# Mutating a nanobody against a Bacillales HTH cro/C1-type protein

The starting design was a nanobody (VHH) of 121 residues that had no reliable placement on its target, an HTH cro/C1-type domain-containing protein from Bacillales. All structures and effects described here came from computational prediction, and none was confirmed by experiment.

Target sequence: MRKEVTFPKLRGAIASMGISQKGLVSLMEEKGLVITPSSLSNKINGERDFKRTEMQVISEILGESPVDLFFNVEYTNCVLKEMKSKTA

Starting nanobody: QVQLQESGGGLVQAGGSLRLSCAASGRTLPFNLMGWYRQAPGKERELVATIRLGGSANYADSVRGRFTIARDNAKNTVYLQMNSLNPEDTAVYYCNALLVGGDRDKPRFYWGQGTQVTVSS

This is the structural model for those sequences.
């Protein structure tokens, strides 16, 4: 669209599972990870970073790999994001 | 109500194979996600594999390439084919299912009672 959408695969997986973000928070708490709905929203919107444990738990809930949910587009368009960090 | 019942566990030699099954009863609609977790003595329960209603599967790194998950939505049953087993795969394997709840915003997990898998060296 006209504005770049953050984490499009993650958003699609949440939607296709039929879970609201509040529902996702509830399932994350069931897996032992406490997060508020506003914090989750900020992370999905790219305003805050996901922790590795959050990515793992979300991936388990959604049944998809963390690479596909959090890094898929960047990996396919750029070989390695960290290698793009101006080291040559 | 909803119950998950595992079967197919047992004792097997290293390098061998087992196939686990888990049948859901008490509900005819398919689950949004089904899968397997395992817990070895003294360790936390860990994800092994999951499969979405549409068939997309996800695997823990430790089992990728050796285990295959499949589901039969008509029977509300999930299977785990475990090949090239090694002693570190010894654990109680738990069936798990996620129900988003249809007409509610209260998604929840359901768990089976577990089935023992023991891999001897």
């Amino acid at each position: 669209m006209r504005k770049e959408v953050t984490f499009p695969k993650l958003r699609g997986a949440i939607a296709s599972m039929g879970i609201s973000q509040k529902g996702l928070v509830s399932l994350m708490e069931e897996k032992g990870l406490v997060i508020t709905p506003s914090s989750l929203s900020n992370k999905i919107n790219g305003e805050r970073d996901f922790k590795r444990t959050e990515m793992q738990v979300i991936s388990e809930i959604l049944g998809e790999s963390p690479v596909d949910l959090f890094f898929n587009v960047e990996y396919t368009n750029c070989v390695l994001k960290e290698m793009k960090s101006k080291t040559a | 109500q909803v119950q998950l019942q595992e079967s197919g566990g047992g004792l097997v030699q290293a390098g061998g194979s087992l196939r686990l099954s888990c049948a859901a009863s008490g509900r005819t609609l398919p689950f949004n996600l089904m899968g397997w977790y395992r817990q070895a003595p003294g360790k936390e329960r860990e994800l092994v594999a999951t499969i979405r209603l549409g068939g997309s599967a996800n695997y823990a790194d430790s089992v990728r390439g050796r285990f295959t998950i499949a589901r039969d939505n008509a029977k509300n049953t999930v299977y785990l084919q475990m090949n090239s087993l090694n002693p570190e795969d010894t654990a109680v394997y738990y069936c798990n299912a996620l129900l988003v709840g249809g007409d509610r915003d209260k998604p929840r997990f359901y768990w089976g009672q577990g089935t023992q898998v023991t891999v001897s060296s």

Residues are numbered sequentially along each chain, not by an antibody convention. Each variant was made from the best design so far, called the incumbent, and compared with it. All mutations were in the nanobody.

1. With P107F in CDR3, predicted binding was weaker. The mutation exchanged a proline, which restricts the backbone, for a large aromatic residue. Neither design had a dependable pose, so no contact could account for the loss, and the starting design remained the incumbent.

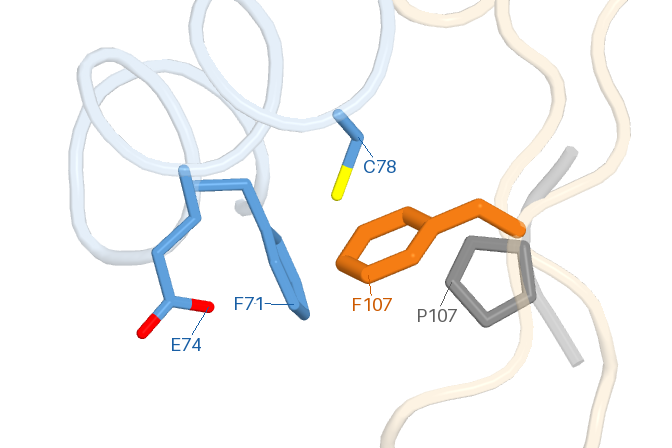
P107F is shown near target F71, E74 and C78, with the old binder laid onto the new pose, the old side chain gray, the new one orange and target residues blue. These views use one predicted model apiece and draw its polar contacts as dashes; a bond that most other predictions lack is treated as absent in the text.

2. N32W in CDR1, R52G in CDR2 and F109G in CDR3 were made together, and the modelled interface deteriorated. One loop gained a bulky indole while the other two each lost a large side chain to flexible glycine. The nanobody's placement stayed uncertain, and the separate effects could not be untangled.

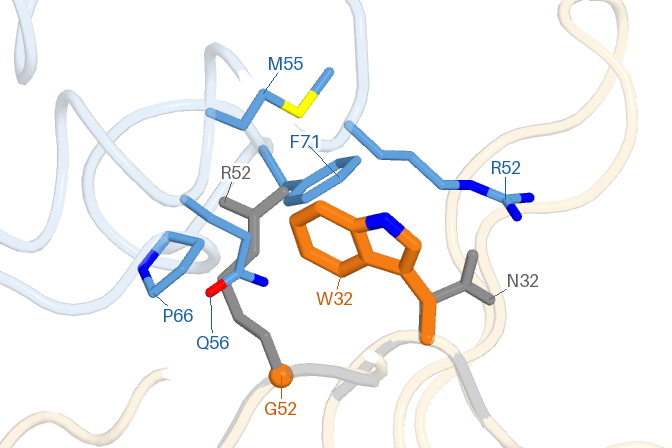
R52G and N32W appear near the target's own R52, M55 and F71, with the old binder laid onto the new pose.

3. The variant combining A57N in CDR2 with V100Y and P107F in CDR3 was predicted to bind worse. Aromatic rings can bury much surface when they meet a matching patch, but adding them here, along with a polar amide, produced no trustworthy pose.

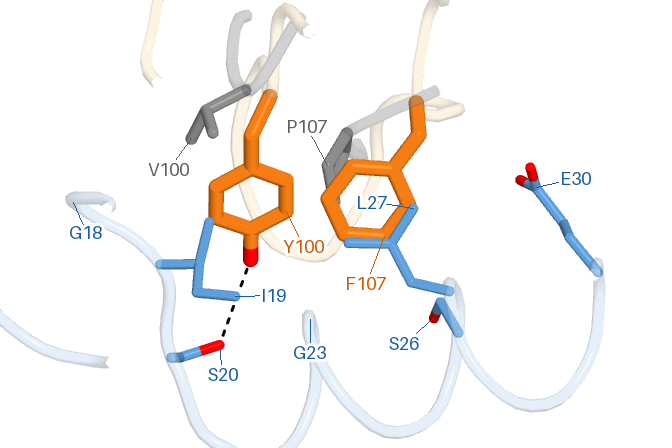
P107F and V100Y are shown with target residues including I19, G23 and L27.

4. T50I, at the start of CDR2, reduced predicted binding. Isoleucine kept threonine's branched shape but replaced its hydroxyl with more hydrocarbon. With the complex still unsettled, the cause could not be traced.

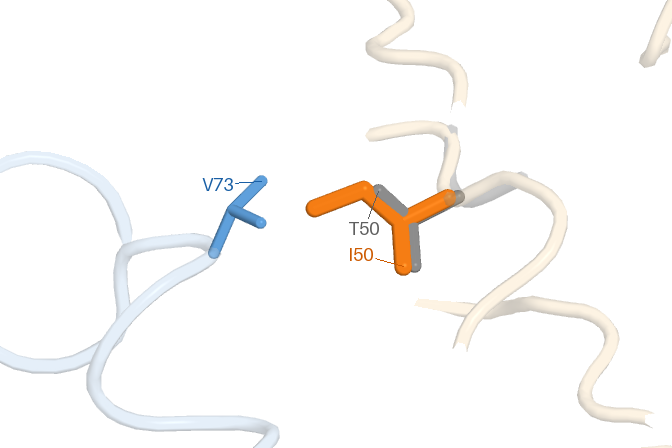
T50I is shown near target V73, with the old binder superimposed on the new pose.

5. When L98F was introduced in CDR3, predicted affinity fell. The position stayed hydrophobic but took on a larger, flat side chain. The pose was too uncertain to show whether that shape was the difficulty.

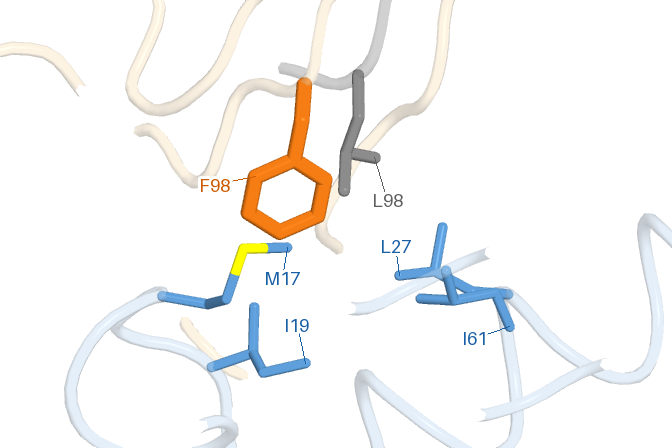
L98F is drawn with target M17, I19, L27 and I61.

6. Pairing T50S in CDR2 with V100M in CDR3 gave weaker predicted binding. The first mutation removed a methyl group, and the second made a compact hydrophobic side chain longer and more flexible. No reliable contacts emerged for either.

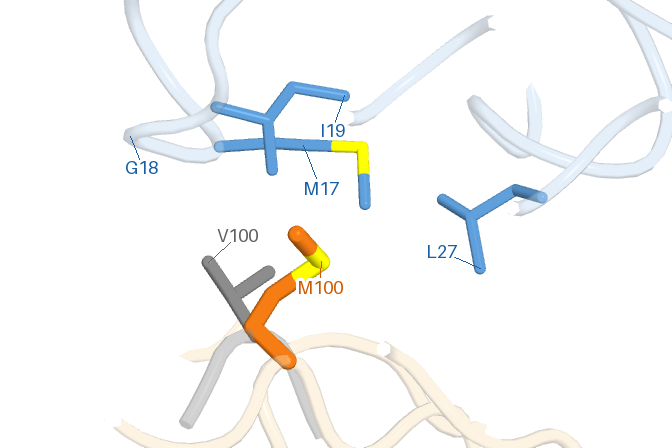
V100M appears alongside target M17, G18, I19 and L27.

7. P107Y and F109W enlarged two CDR3 side chains, and the modelled interface deteriorated. Both new residues offered aromatic surface and a group able to form hydrogen bonds, yet the nanobody still found no definite position on the target.

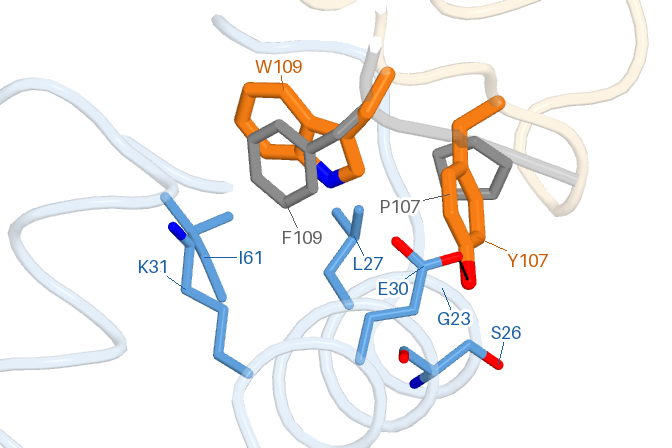
P107Y and F109W are shown with target residues including L27, E30, K31 and I61.

8. Predicted binding for F109I alone was reduced. This time the CDR3 ring gave way to a smaller aliphatic group. The lack of a credible pose again left the result unexplained.

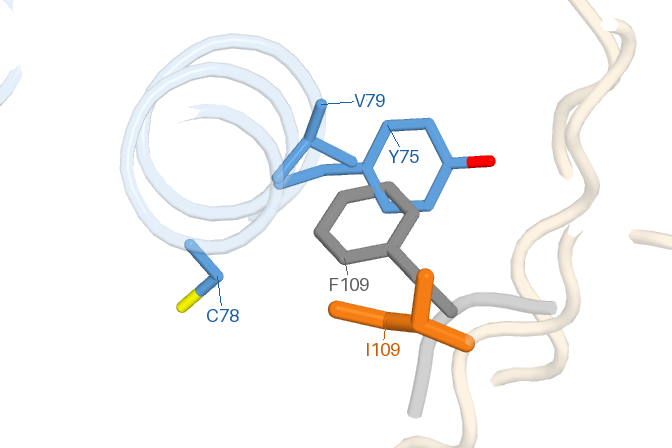
F109I is shown near target Y75, C78 and V79, with the old binder laid onto the new pose.

9. A variant carrying L33V in CDR1, R52Y in CDR2 and L98Y in CDR3 was predicted to bind worse. It shortened one hydrophobic side chain, removed a positive charge and added two phenol rings, without settling the complex. The starting design was still the incumbent.

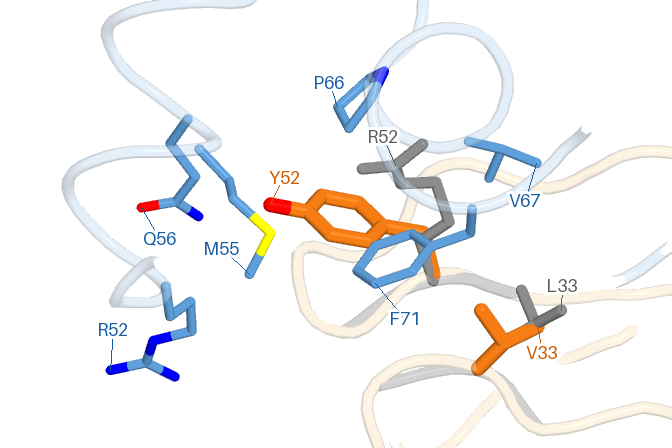
R52Y and L33V appear near target residues including M55, Q56 and F71, with the old binder superimposed on the new pose.

10. With R104P in CDR3, predicted affinity rose sharply, and the variant became the incumbent. The nanobody now had a well-defined pose. Its P104 rested against target I19, and the backbone at 104 hydrogen-bonded to target S20, including a direct pairing of the two main chains. Elsewhere, nanobody L98 lay against target M17 and L27, and V100 against target I19. The mutation may have let CDR3 fit along this target loop, but without a reliable earlier pose the contacts could not show what had been unfavorable about arginine.

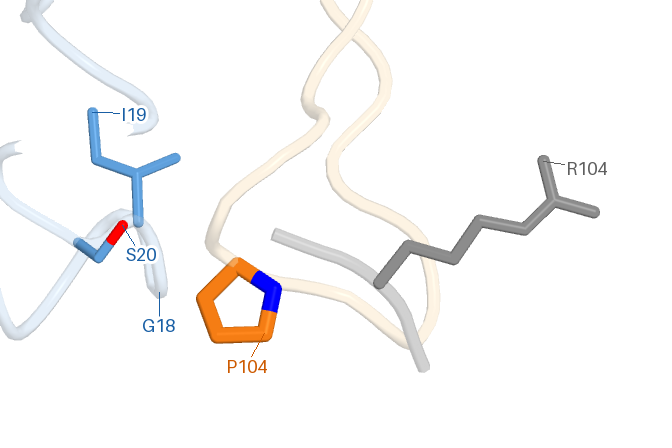
R104P is shown with target G18, I19 and S20, with the old binder laid onto the new pose.

11. Adding A57L in CDR2 and L98I in CDR3 improved the modelled interface, and both were carried forward. I98 kept leucine's contacts with target M17 and L27 and also reached I61, so it touched hydrophobic side chains from separate target helices. L57 only grazed target G63, where alanine had made no consistent contact. Nanobody N32 gained packing against target M17 and a hydrogen bond to its backbone, nanobody R52 bonded to the backbone of target A13, and nanobody F109 lost contact with I61. Isoleucine's branching may have suited this hydrophobic patch, although neither mutation was tested alone.

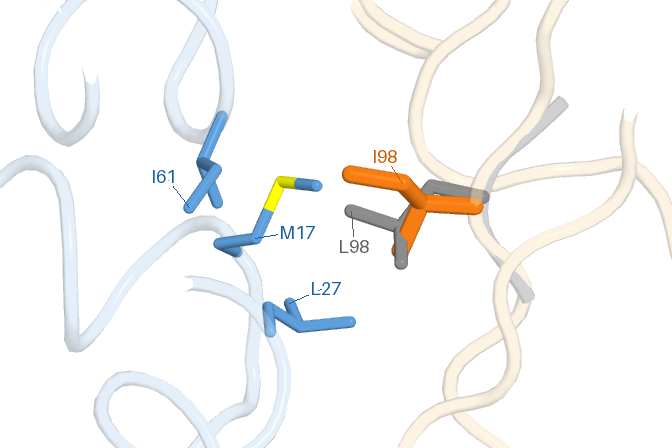
L98I is drawn among target M17, L27 and I61.

12. V100T in CDR3 weakened predicted binding and was not kept. Valine had packed against target I19, while threonine touched both I19 and G18. The two side chains are nearly the same shape, so the likely cost was placing a hydroxyl where a methyl had suited a hydrophobic neighbor. Touching more of the target did not ensure a better interface.

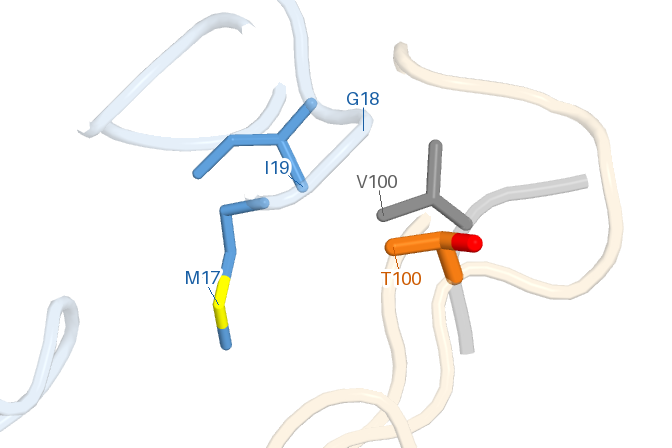
V100T appears beside target M17, G18 and I19.

13. G54D and S56V in CDR2 came with G102R in CDR3, and predicted binding was stronger, so all three entered the incumbent. S56 had hydrogen-bonded to target E64, whereas V56 packed against it, perhaps using the hydrocarbon stem of that glutamate. D54 brushed target S16, where glycine had had no steady partner, and position 102 made no lasting contact before or after. Nanobody R52 lost its hydrogen bonds to target S16 and the A13 backbone. These contacts did not clearly explain the gain, and no single mutation could be credited.

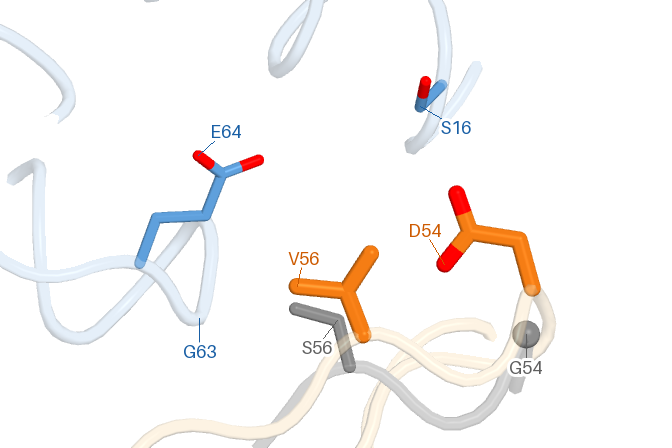
S56V and G54D are shown with target S16, G63 and E64.

14. After N58L in CDR2 and I98P in CDR3, predicted affinity fell steeply, and the incumbent stood. P98 retained target M17 but lost L27 and I61. L58 kept asparagine's contacts with target G63 and E64 and added S65. Neighbors shifted as well: nanobody R52 lost its packing against target M17 and its bond to the L62 backbone, and V56 left target E64. Meanwhile nanobody N32 bonded to the backbone of target S16, and L33 met target L62 and G63. Proline is short and lacks a backbone NH, so it plausibly underfilled the hydrophobic patch and disturbed the base of CDR3, though N58L may have contributed.

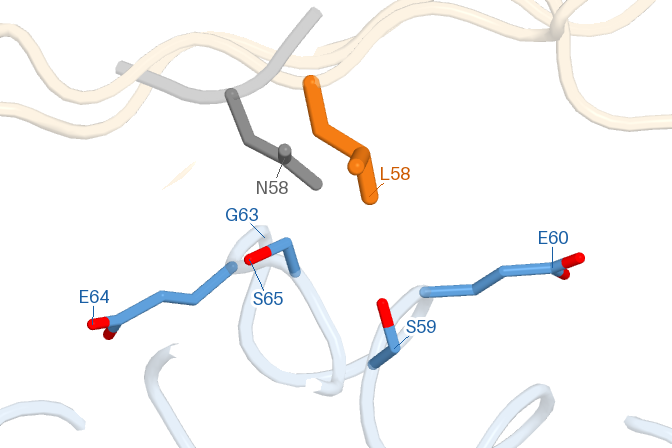
N58L is drawn with target residues including G63, E64 and S65.

15. L57N in CDR2, with D105H and F109T in CDR3, left predicted binding essentially unchanged, and the variant was not adopted. Position 57 still only skimmed target G63. Like aspartate, H105 hydrogen-bonded to target S20 and lay against K22, suggesting that a negative charge was not essential there. F109 had spread over target L27, E30 and K31, whereas T109 made a hydrogen bond to E30 instead. That polar contact may have offset the lost packing, or the mutations may have had opposing effects.

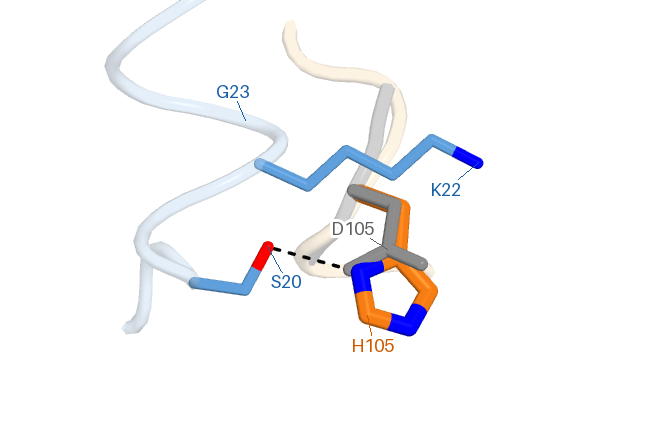
D105H appears with target S20, K22 and G23.

16. The single CDR1 mutation N32W was predicted to bind worse and was dropped. Asparagine had packed against target M17 and hydrogen-bonded to its backbone. Tryptophan touched target S16 and M17 and bonded to the I61 backbone instead. Around it, nanobody L33 and R52 lost contact with M17 and V56 lost target E64, although R52 gained target G63 and V100 gained M17. The large ring appeared to make its own contacts at the expense of its neighbors' fit.

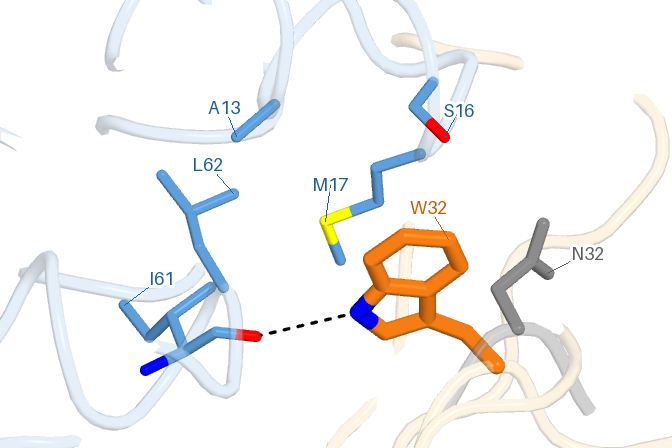
N32W is shown with target residues including S16, M17 and I61.

17. With R52Y in CDR2 and P104L and F109N in CDR3, the modelled interface deteriorated severely, and the incumbent was retained. The variant no longer had a dependable pose. In the incumbent, nanobody R52 had packed against target M17 and E64, formed a salt bridge with E64 and hydrogen-bonded to the L62 backbone. Tyrosine could not supply that charge pairing. The residue facing target I19 and S20 and the ring covering target L27, E30 and K31 were replaced at the same time, so the loss could not be assigned to one position.

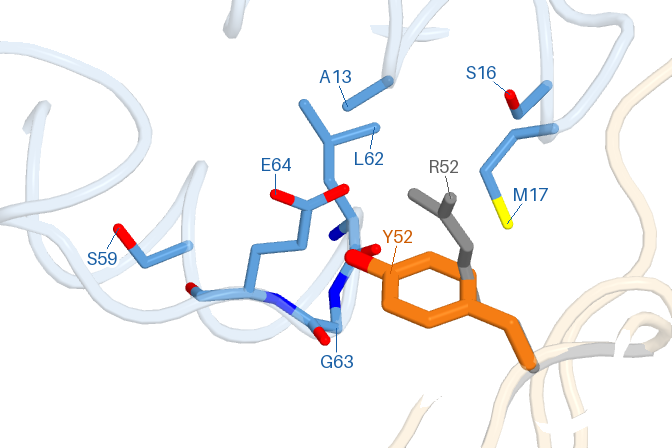
R52Y is shown near target residues including M17, L62 and E64, with the variant laid onto the earlier design's pose.

18. P104K in CDR3 left predicted affinity about the same, and proline stayed. Lysine preserved the backbone hydrogen bonds with target S20 and the contact with I19, while also packing against G18 and S20. Because lysine is flexible and positively charged, neither proline's rigidity nor the removal of a charge seemed sufficient to explain the earlier gain from R104P. The shared backbone bonding probably mattered more, and why arginine behaved differently remained unexplained.

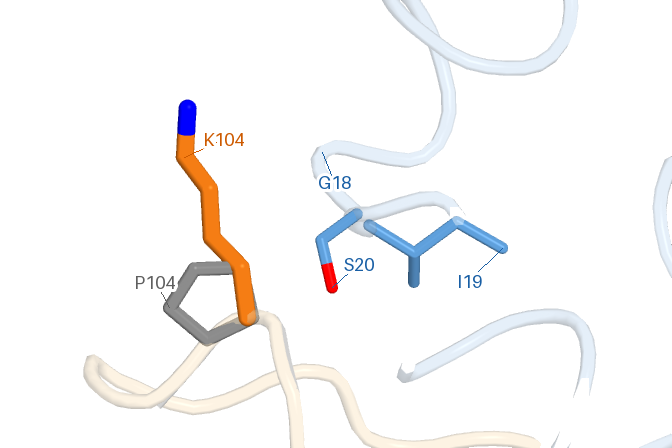
P104K is drawn beside target G18, I19 and S20.

The best design overall was the incumbent established by variant 13, carrying G54D, S56V, A57L, L98I, G102R and R104P. It was predicted to bind far better than the starting design, and its interface was modelled with confidence.

Final nanobody: QVQLQESGGGLVQAGGSLRLSCAASGRTLPFNLMGWYRQAPGKERELVATIRLDGVLNYADSVRGRFTIARDNAKNTVYLQMNSLNPEDTAVYYCNAILVGRDPDKPRFYWGQGTQVTVSS

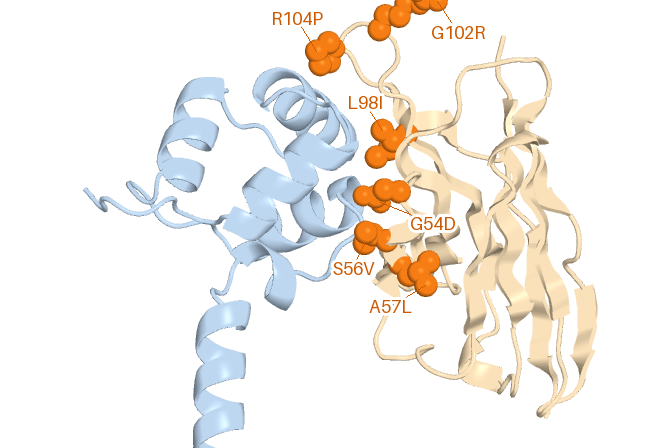
The whole final complex is shown with the target pale blue, the binder pale orange and the side chains that differ from the start as orange spheres.

The predictions favored a binder that covered the target's hydrophobic M17, I19, L27 and I61 with moderately sized nonpolar side chains. Nanobody I98 spanned M17, L27 and I61, L33 met M17, V100 met I19, and P107 lay over I19, G23 and L27. Beside this patch, the backbone at nanobody position 104 paired with target S20, with either proline or lysine as the residue. Position 105 bonded to S20 as aspartate or histidine. Position 109 could apparently serve through either aromatic packing or a hydrogen bond to target E30, although the alternatives at 105 and 109 were tested only together.

Around that core, the favored design had a small amide at nanobody position 32 to reach the target M17 backbone, and arginine at 52 to engage target E64 and the L62 backbone. Nanobody V56 and N58 added packing against E64. The framework also took part, with Y37 hydrogen-bonding to target K31 and E60 and L47 resting against E60. Framework R45 sat near the like charge of target K31, a possible liability that was never tested.

The predictions disfavored arginine at nanobody position 104, polar threonine at 100 and bulky tryptophan at 32. They also went strongly against the combination that placed proline at 98 and the one that replaced R52, P104 and F109 at once. Adding aromatic bulk never rescued the unsettled starting design, though those variants said little about what the same positions would accept in a defined complex. Overall, the predictions favored close hydrophobic packing bordered by hydrogen bonds to the target's backbone and a salt bridge to its E64.